The target is a HEPN domain protein from the archaeal family Thermoproteaceae. Its binding site is a largely helical surface, with nonpolar side chains bordered by charged ones, and the starting design is a 67-residue minibinder that lays its first two helices against it. Every structure and binding outcome here comes from prediction, and none from experiment.

Target sequence: MSLEVAEEYLKRAEEYLKAARTLLGEGLYNAAAVSAEIAAQLSVKALLIKLGVEPPRTHAVRTLLGVVAKYLGGEAADFAAQYRRELIILEDARSLGQYGVPGVDRERAEIAVKTAEAVVDLVKRLWSR

Starting binder: SESRRRRRLLRAVAEFLEFEANEDDDDEDERRADEAQRLFLRIMRGIANGDPSYEDDAEKLRRLLQQ

This is the structural model for those sequences.
Amino acid sequence: MSLEVAEEYLKRAEEYLKAARTLLGEGLYNAAAVSAEIAAQLSVKALLIKLGVEPPRTHAVRTLLGVVAKYLGGEAADFAAQYRRELIILEDARSLGQYGVPGVDRERAEIAVKTAEAVVDLVKRLWSR
Amino acid sequence: SESRRRRRLLRAVAEFLEFEANEDDDDEDERRADEAQRLFLRIMRGIANGDPSYEDDAEKLRRLLQQ
């Protein structure tokens, strides 16, 4: 895998994050949370690809951060531990979409979008190492 | 008309995200999934810029997701 692929994944992650903010502002909370989750997982996968690591075939952001921690150490692990609750909320977004039955409320969608922002920021900080 | 157009765009985008949430990365429909993602991102850029002219992209996306 090449640096070009890693950069494309990160660019795409940033686009999904922008989409998540737009969807949140429209009151489409389920969609906002799903878009945020996609942004977060793509950004962590981008970092793994940059490191020469084939990302696991998983959508679980905490699992992906665990792999990052094996290569780059403490900061990714500390982040995953500190934001464990918020990362679970973000990951649960993929179980949404049942027709007419409980999805992500405004509070959870806001948490999901902010958490995805934090994940992307972490990835960008680690990108230069 | 503009309100109706915007509503169609947002609905198509929401449907894509539900589809993506359930998609497996190993799916043999990778080409279709990649095209759907490109359409989604183009639509969202249009919405963010206040340009709802991507109505055709929204229709293409809906058809693509219906298989």

The binder's first helix runs past target E26, L28, A31, V34, S35 and R94, while its second covers target R12, E15, Y16, A19, T22 and L23. Each candidate is made from, and compared with, the best design so far, called the parent sequence.

## Candidate 1: V13A

Binder V13, in the first helix, only grazes target L23. Is binding preserved in the V13A variant?

It is predicted to be preserved and improved, and V13A enters the parent sequence. A13 makes no lasting target contact, so the contacts do not explain the gain. Alanine favors helices more than valine does, which may help.

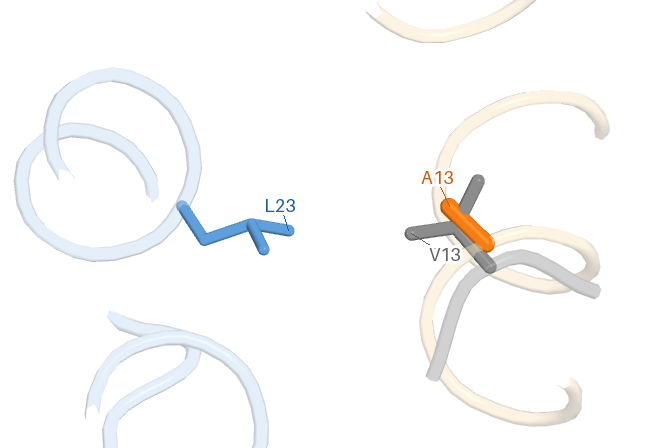
V13A near target L23, with the old side chain in gray, the new one in orange and target residues in blue. Each close-up shows one of several predicted models, with close polar atoms joined by dashes; the discussion ignores those that don't recur across predictions.

## Candidate 2: L17F/A33R/L41F

Binder L17 rests against target A31, V34 and S35, L41 lies on target E15 and Y16, and A33 makes no lasting contact. In which direction does L17F/A33R/L41F shift affinity?

Steeply downward, by prediction, with no reliable bound arrangement. A phenyl ring may fit poorly where L17 sits, though no substitution can be singled out.

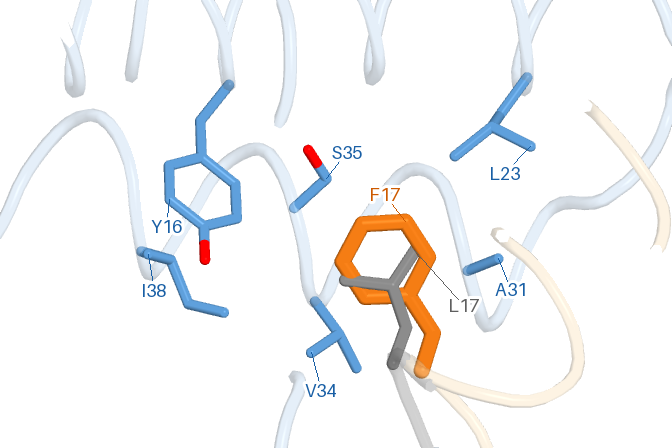
L17F among target Y16, L23, A31, V34, S35 and I38.

## Candidate 3: L10G/A21D/D25G

Binder L10 leans on target E26 and L28, A21 meets target V34 and R94, and the loop residue D25 brushes target R57 and H59. What is the expected outcome of L10G/A21D/D25G?

Probably much weaker binding, as the binder cannot be placed with confidence. Glycine removes the nonpolar side chain at position 10, and aspartate brings charge beside target V34. Either could be costly.

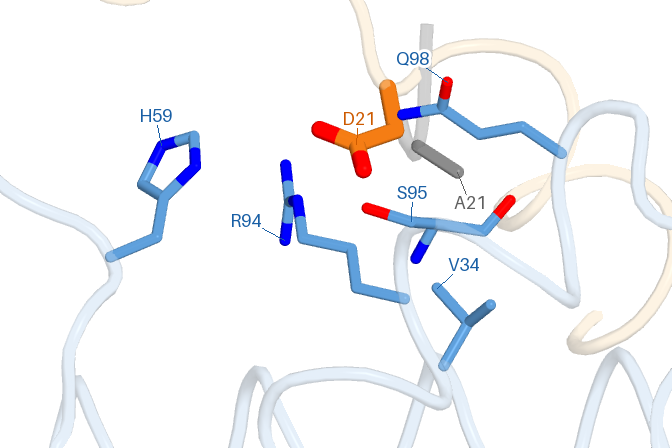
A21D laid onto the parent's pose, near target V34, H59, R94, S95 and Q98.

## Candidate 4: A14P/E18K/A21Y

Binder A14 lightly touches target A31, E18 has no regular partner, and A21 sits against target V34 and R94. Does binding survive A14P/E18K/A21Y?

No, it is predicted to fall sharply, and no convincing complex emerges. Proline, lacking a backbone amide hydrogen, could disrupt the first helix, and tyrosine may need more room than position 21 offers.

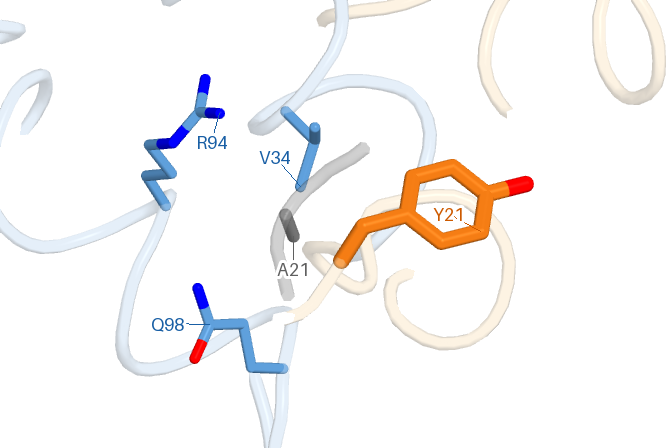
A21Y laid onto the parent's pose, beside target V34, R94 and Q98.

## Candidate 5: L17R/E18D/E20Q

Binder L17 covers target A31, V34 and S35, E20 forms a backbone hydrogen bond with target R94, and E18 stays clear. Which way does L17R/E18D/E20Q move affinity?

Predicted affinity drops a long way, and the binder's position becomes uncertain. Arginine is a plausible cause, since it puts a long, charged side chain on a mostly nonpolar patch.

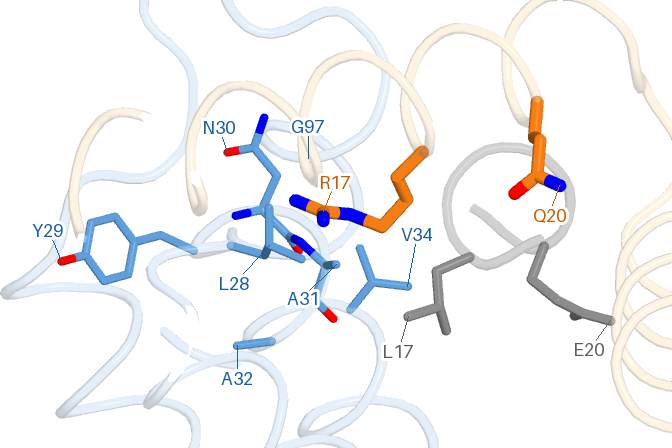
L17R and E20Q laid onto the parent's pose, with target L28, Y29, N30, A31, A32, V34 and G97.

## Candidate 6: L9V/A14M/I47V

Binder L9 makes no lasting contact, A14 just reaches target A31, and I47 skims target T22. What should we expect from L9V/A14M/I47V?

Probably improved binding, and all three substitutions join the parent sequence. M14 now lies against target L28, V47 brushes target T22 and E26, and V9 stays off the interface. Methionine's flexible, nonpolar reach is an appealing explanation, although it is not tested alone.

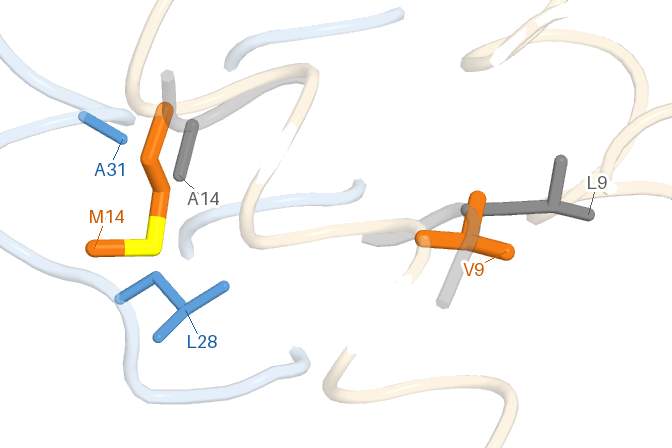
A14M and L9V, with target L28 and A31.

## Candidate 7: L17M/E20M/N22V

Binder L17 sits on target A31, V34 and S35, E20 has its backbone hydrogen bond with target R94, and N22 hydrogen-bonds to target Q98. Is binding preserved in L17M/E20M/N22V?

No, the prediction is a large reduction. M17 keeps leucine's neighbors, and binder Q37 gains contact with target R12. However, M20 only grazes target Y16, I38 and R94, and V22 touches Q98 without a hydrogen bond. The lost polar links may matter, as may methionine's different shape at position 17.

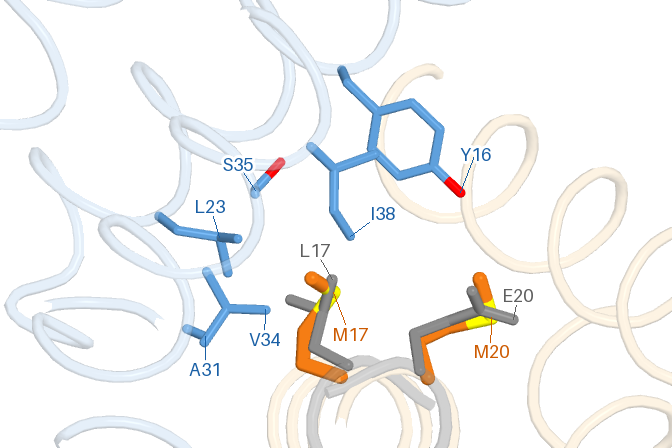
L17M and E20M among target Y16, L23, A31, V34, S35 and I38.

## Candidate 8: L10G/Q37E/L65I

Binder L10 contacts target E26 and L28, Q37 lies against target Y16 and hydrogen-bonds to it, and L65, in the third helix, has no regular partner. In which direction does L10G/Q37E/L65I shift affinity?

Far downward in the prediction, which finds no dependable binding arrangement. Glycine again strips position 10 of its side chain, while glutamate replaces an amide that can donate hydrogen bonds with a charged acceptor. Both could contribute.

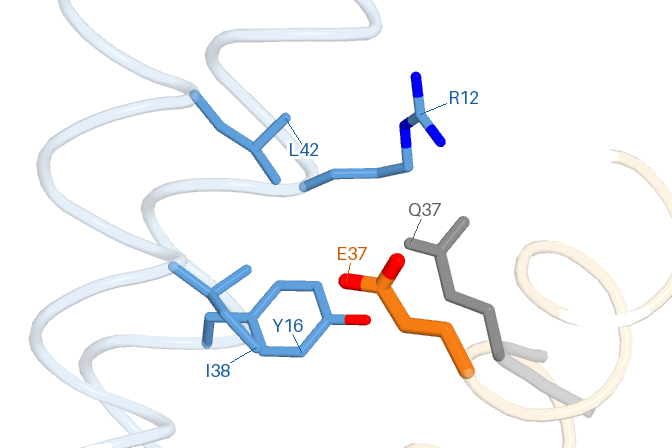
Q37E laid onto the parent's pose, near target R12, Y16, I38 and L42.

## Candidate 9: E20D/E23R/M44I

Binder E20 makes its backbone hydrogen bond with target R94, the loop residue E23 brushes that same arginine, and M44 spans target A19, T22 and L23. What is the likely outcome of E20D/E23R/M44I?

Binding is expected to be greatly diminished. D20 loses the hydrogen bond and only skims target Y16, I38 and R94, R23 makes no lasting contact, and I44 keeps methionine's neighbors. Aspartate may be too short, or branched isoleucine may fit the same surface less well.

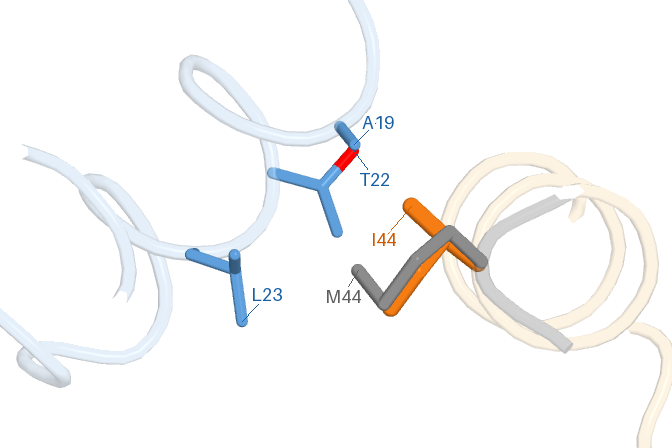
M44I against target A19, T22 and L23.

## Candidate 10: R6K/E23A/L41F

Binder R6 forms a salt bridge with target E26, E23 lightly touches target R94, and L41 rests on target E15 and Y16. Does binding hold up in R6K/E23A/L41F?

It holds and is predicted to improve, so these substitutions are carried forward. K6 keeps the salt bridge and also lies against E26, while A23 has no regular partner. F41 extends to target R12 as well as E15 and Y16, and binder Q37 gains a hydrogen bond to R12. The broader ring may cover this surface better, though credit is shared. L41F therefore seems an unlikely sole cause of candidate 2's decline.

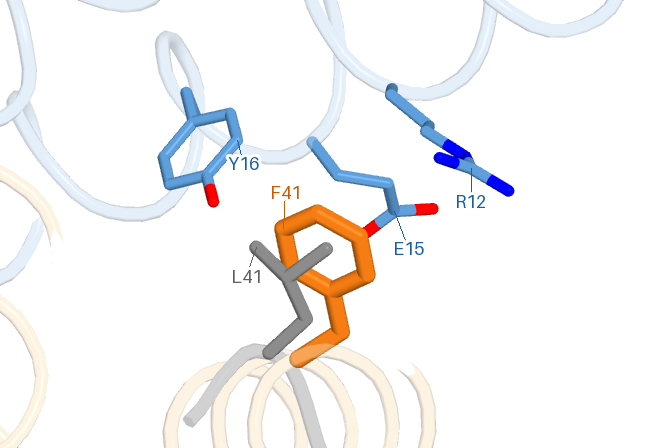
L41F against target R12, E15 and Y16.

## Candidate 11: A21E

In the current parent sequence, binder A21 sits against target Q98. Which way does A21E move affinity?

Predicted affinity falls steeply, and no trustworthy complex is found. This time one substitution is responsible. Together with the aspartate and tyrosine variants, it suggests that position 21 has little room for more than a methyl group.

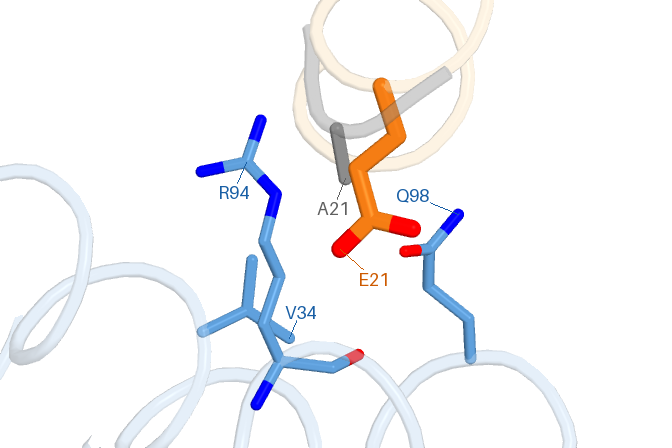
A21E laid onto the parent's pose, beside target V34, R94 and Q98.

## Candidate 12: E20Q

Binder E20 now lies against target I38 and retains its backbone hydrogen bond with target R94. What is the expected outcome of E20Q?

Probably unchanged binding, and the parent sequence stays. Q20 keeps the I38 contact, although the R94 bond disappears, as does the one between binder Q37 and target R12. Neither those bonds nor the negative charge appears essential, which points to the other substitutions in candidate 5.

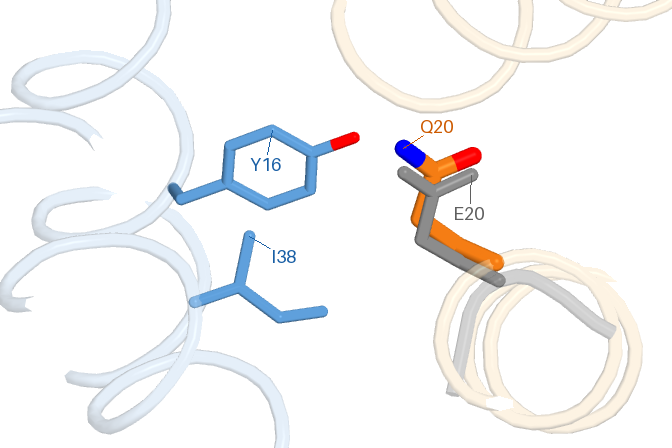
E20Q near target Y16 and I38.

## Candidate 13: A21E/Q37E/D57K

Binder A21 touches target Q98, Q37 hydrogen-bonds to target R12 and Y16, and D57, in the third helix, makes no lasting contact. Is binding preserved in A21E/Q37E/D57K?

No, it is predicted to be far weaker, with no settled placement of the binder. A21E does this on its own, so we learn little about the other two substitutions.

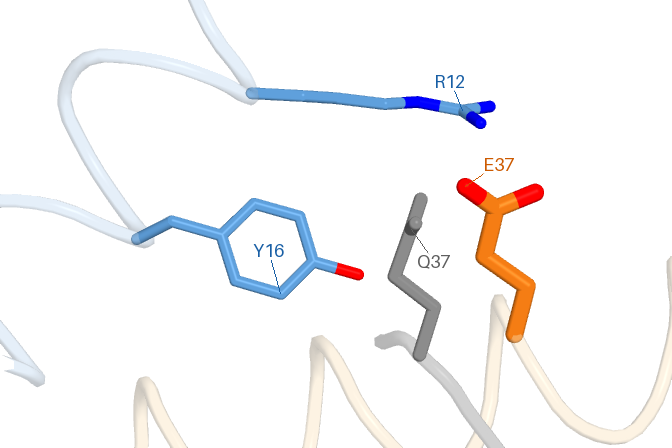
Q37E with target R12 and Y16.

## Candidate 14: R4E/K6R/E35A

Binder K6 lies against target E26 and forms a salt bridge with it, while R4 and E35 have no regular target partners. In which direction does R4E/K6R/E35A shift affinity?

Downward; affinity likely drops, and the parent sequence is kept. R6 retains the salt bridge but loses lysine's close packing, and E4 and A35 remain off the interface. That packing may matter, as may altered charges within the binder.

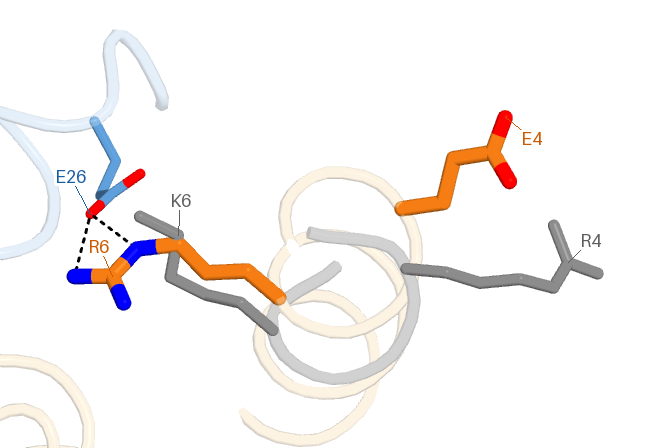
K6R and R4E, with target E26.

## Candidate 15: K6R/F16S/M44L

Binder K6 pairs with target E26, F16 rests against target Y16, and M44 covers target A19, T22 and L23. What should we expect from K6R/F16S/M44L?

Probably a large loss of binding, as the prediction gives no credible complex. Arginine at position 6 permits a complex in earlier designs, so suspicion falls on the missing aromatic ring at 16 and the branched side chain at 44.

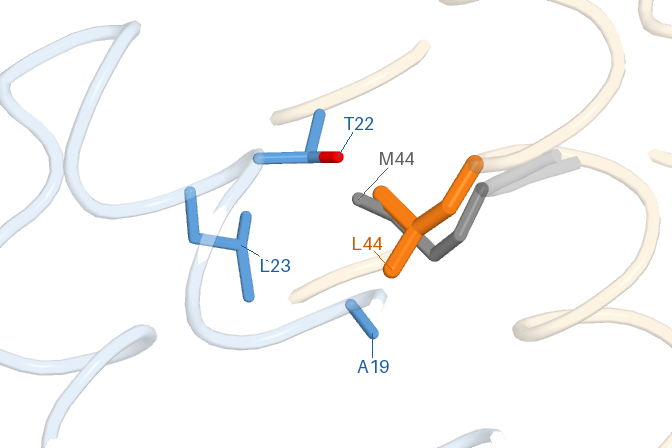
M44L laid onto the parent's pose, against target A19, T22 and L23.

## Candidate 16: L10I/E18Y/M44L

Binder L10 leans on target E26 and L28, E18 now grazes target Q98, and M44 lies across target A19, T22 and L23. Does binding survive L10I/E18Y/M44L?

No, predicted binding is much reduced, and the binder has no well-defined position. The substitutions at 10 and 44 stay nonpolar, so precise shape may matter there, although the bulky tyrosine could also be responsible.

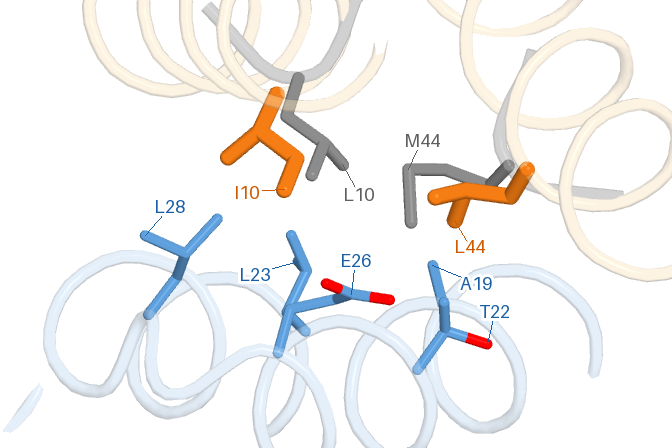
M44L and L10I laid onto the parent's pose, with target A19, T22, L23, E26 and L28.

## Candidate 17: Q37M/F41E/M44Y

Along the binder's second helix, Q37 hydrogen-bonds to target R12 and Y16, F41 covers target R12, E15 and Y16, and M44 meets target A19, T22 and L23. Which way does Q37M/F41E/M44Y move affinity?

Sharply downward, by prediction, leaving no reliable bound structure. Methionine cannot reproduce glutamine's hydrogen bonds, glutamate brings like charge toward target E15, and tyrosine may crowd position 44. Their separate effects are unknown.

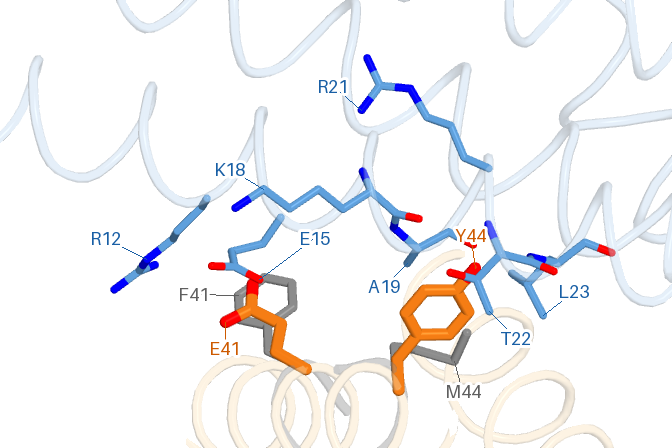
M44Y and F41E laid onto the parent's pose, with target R12, E15, K18, A19, R21, T22 and L23.

## What this target wants

The best design is candidate 10, which carries R6K/L9V/V13A/A14M/E23A/L41F/I47V relative to the start. It is predicted to bind far better than the starting design, with a confidently modelled interface.

Final binder: SESRRKRRVLRAAMEFLEFEANADDDDEDERRADEAQRLFFRIMRGVANGDPSYEDDAEKLRRLLQQ

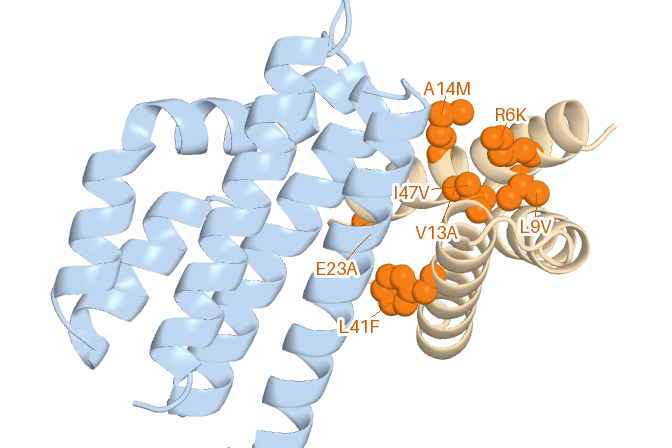
The final complex, with the target in pale blue, the binder in pale orange and side chains that differ from the start as orange spheres.

On the binder's first helix, the predictions favor K6 paired with target E26, nonpolar L10 and M14 against target L28, aromatic F16 on target Y16, and L17 on target A31, V34 and S35. Alanine is favored at 13, and also at 21, beside target Q98. Position 20 accepts glutamate or glutamine against target I38, while the amide of N22 hydrogen-bonds to target Q98 and Y99.

On the second helix, they favor the amide of Q37 bonding to target R12 and Y16, with aromatic F40 and F41 around that same tyrosine. Flexible M44 covers target A19, T22 and L23, R45 pairs with target E15, and V47 rests on target T22. F40 and R45 are never varied, so their importance is inferred from contacts alone.

The clearest thing to avoid is glutamate at binder position 21, and probably other large or charged residues there. The predictions also discourage glycine or proline within the first helix and replacement of L10, L17, Q37 or M44, even by similar side chains, though that evidence comes only from combined substitutions.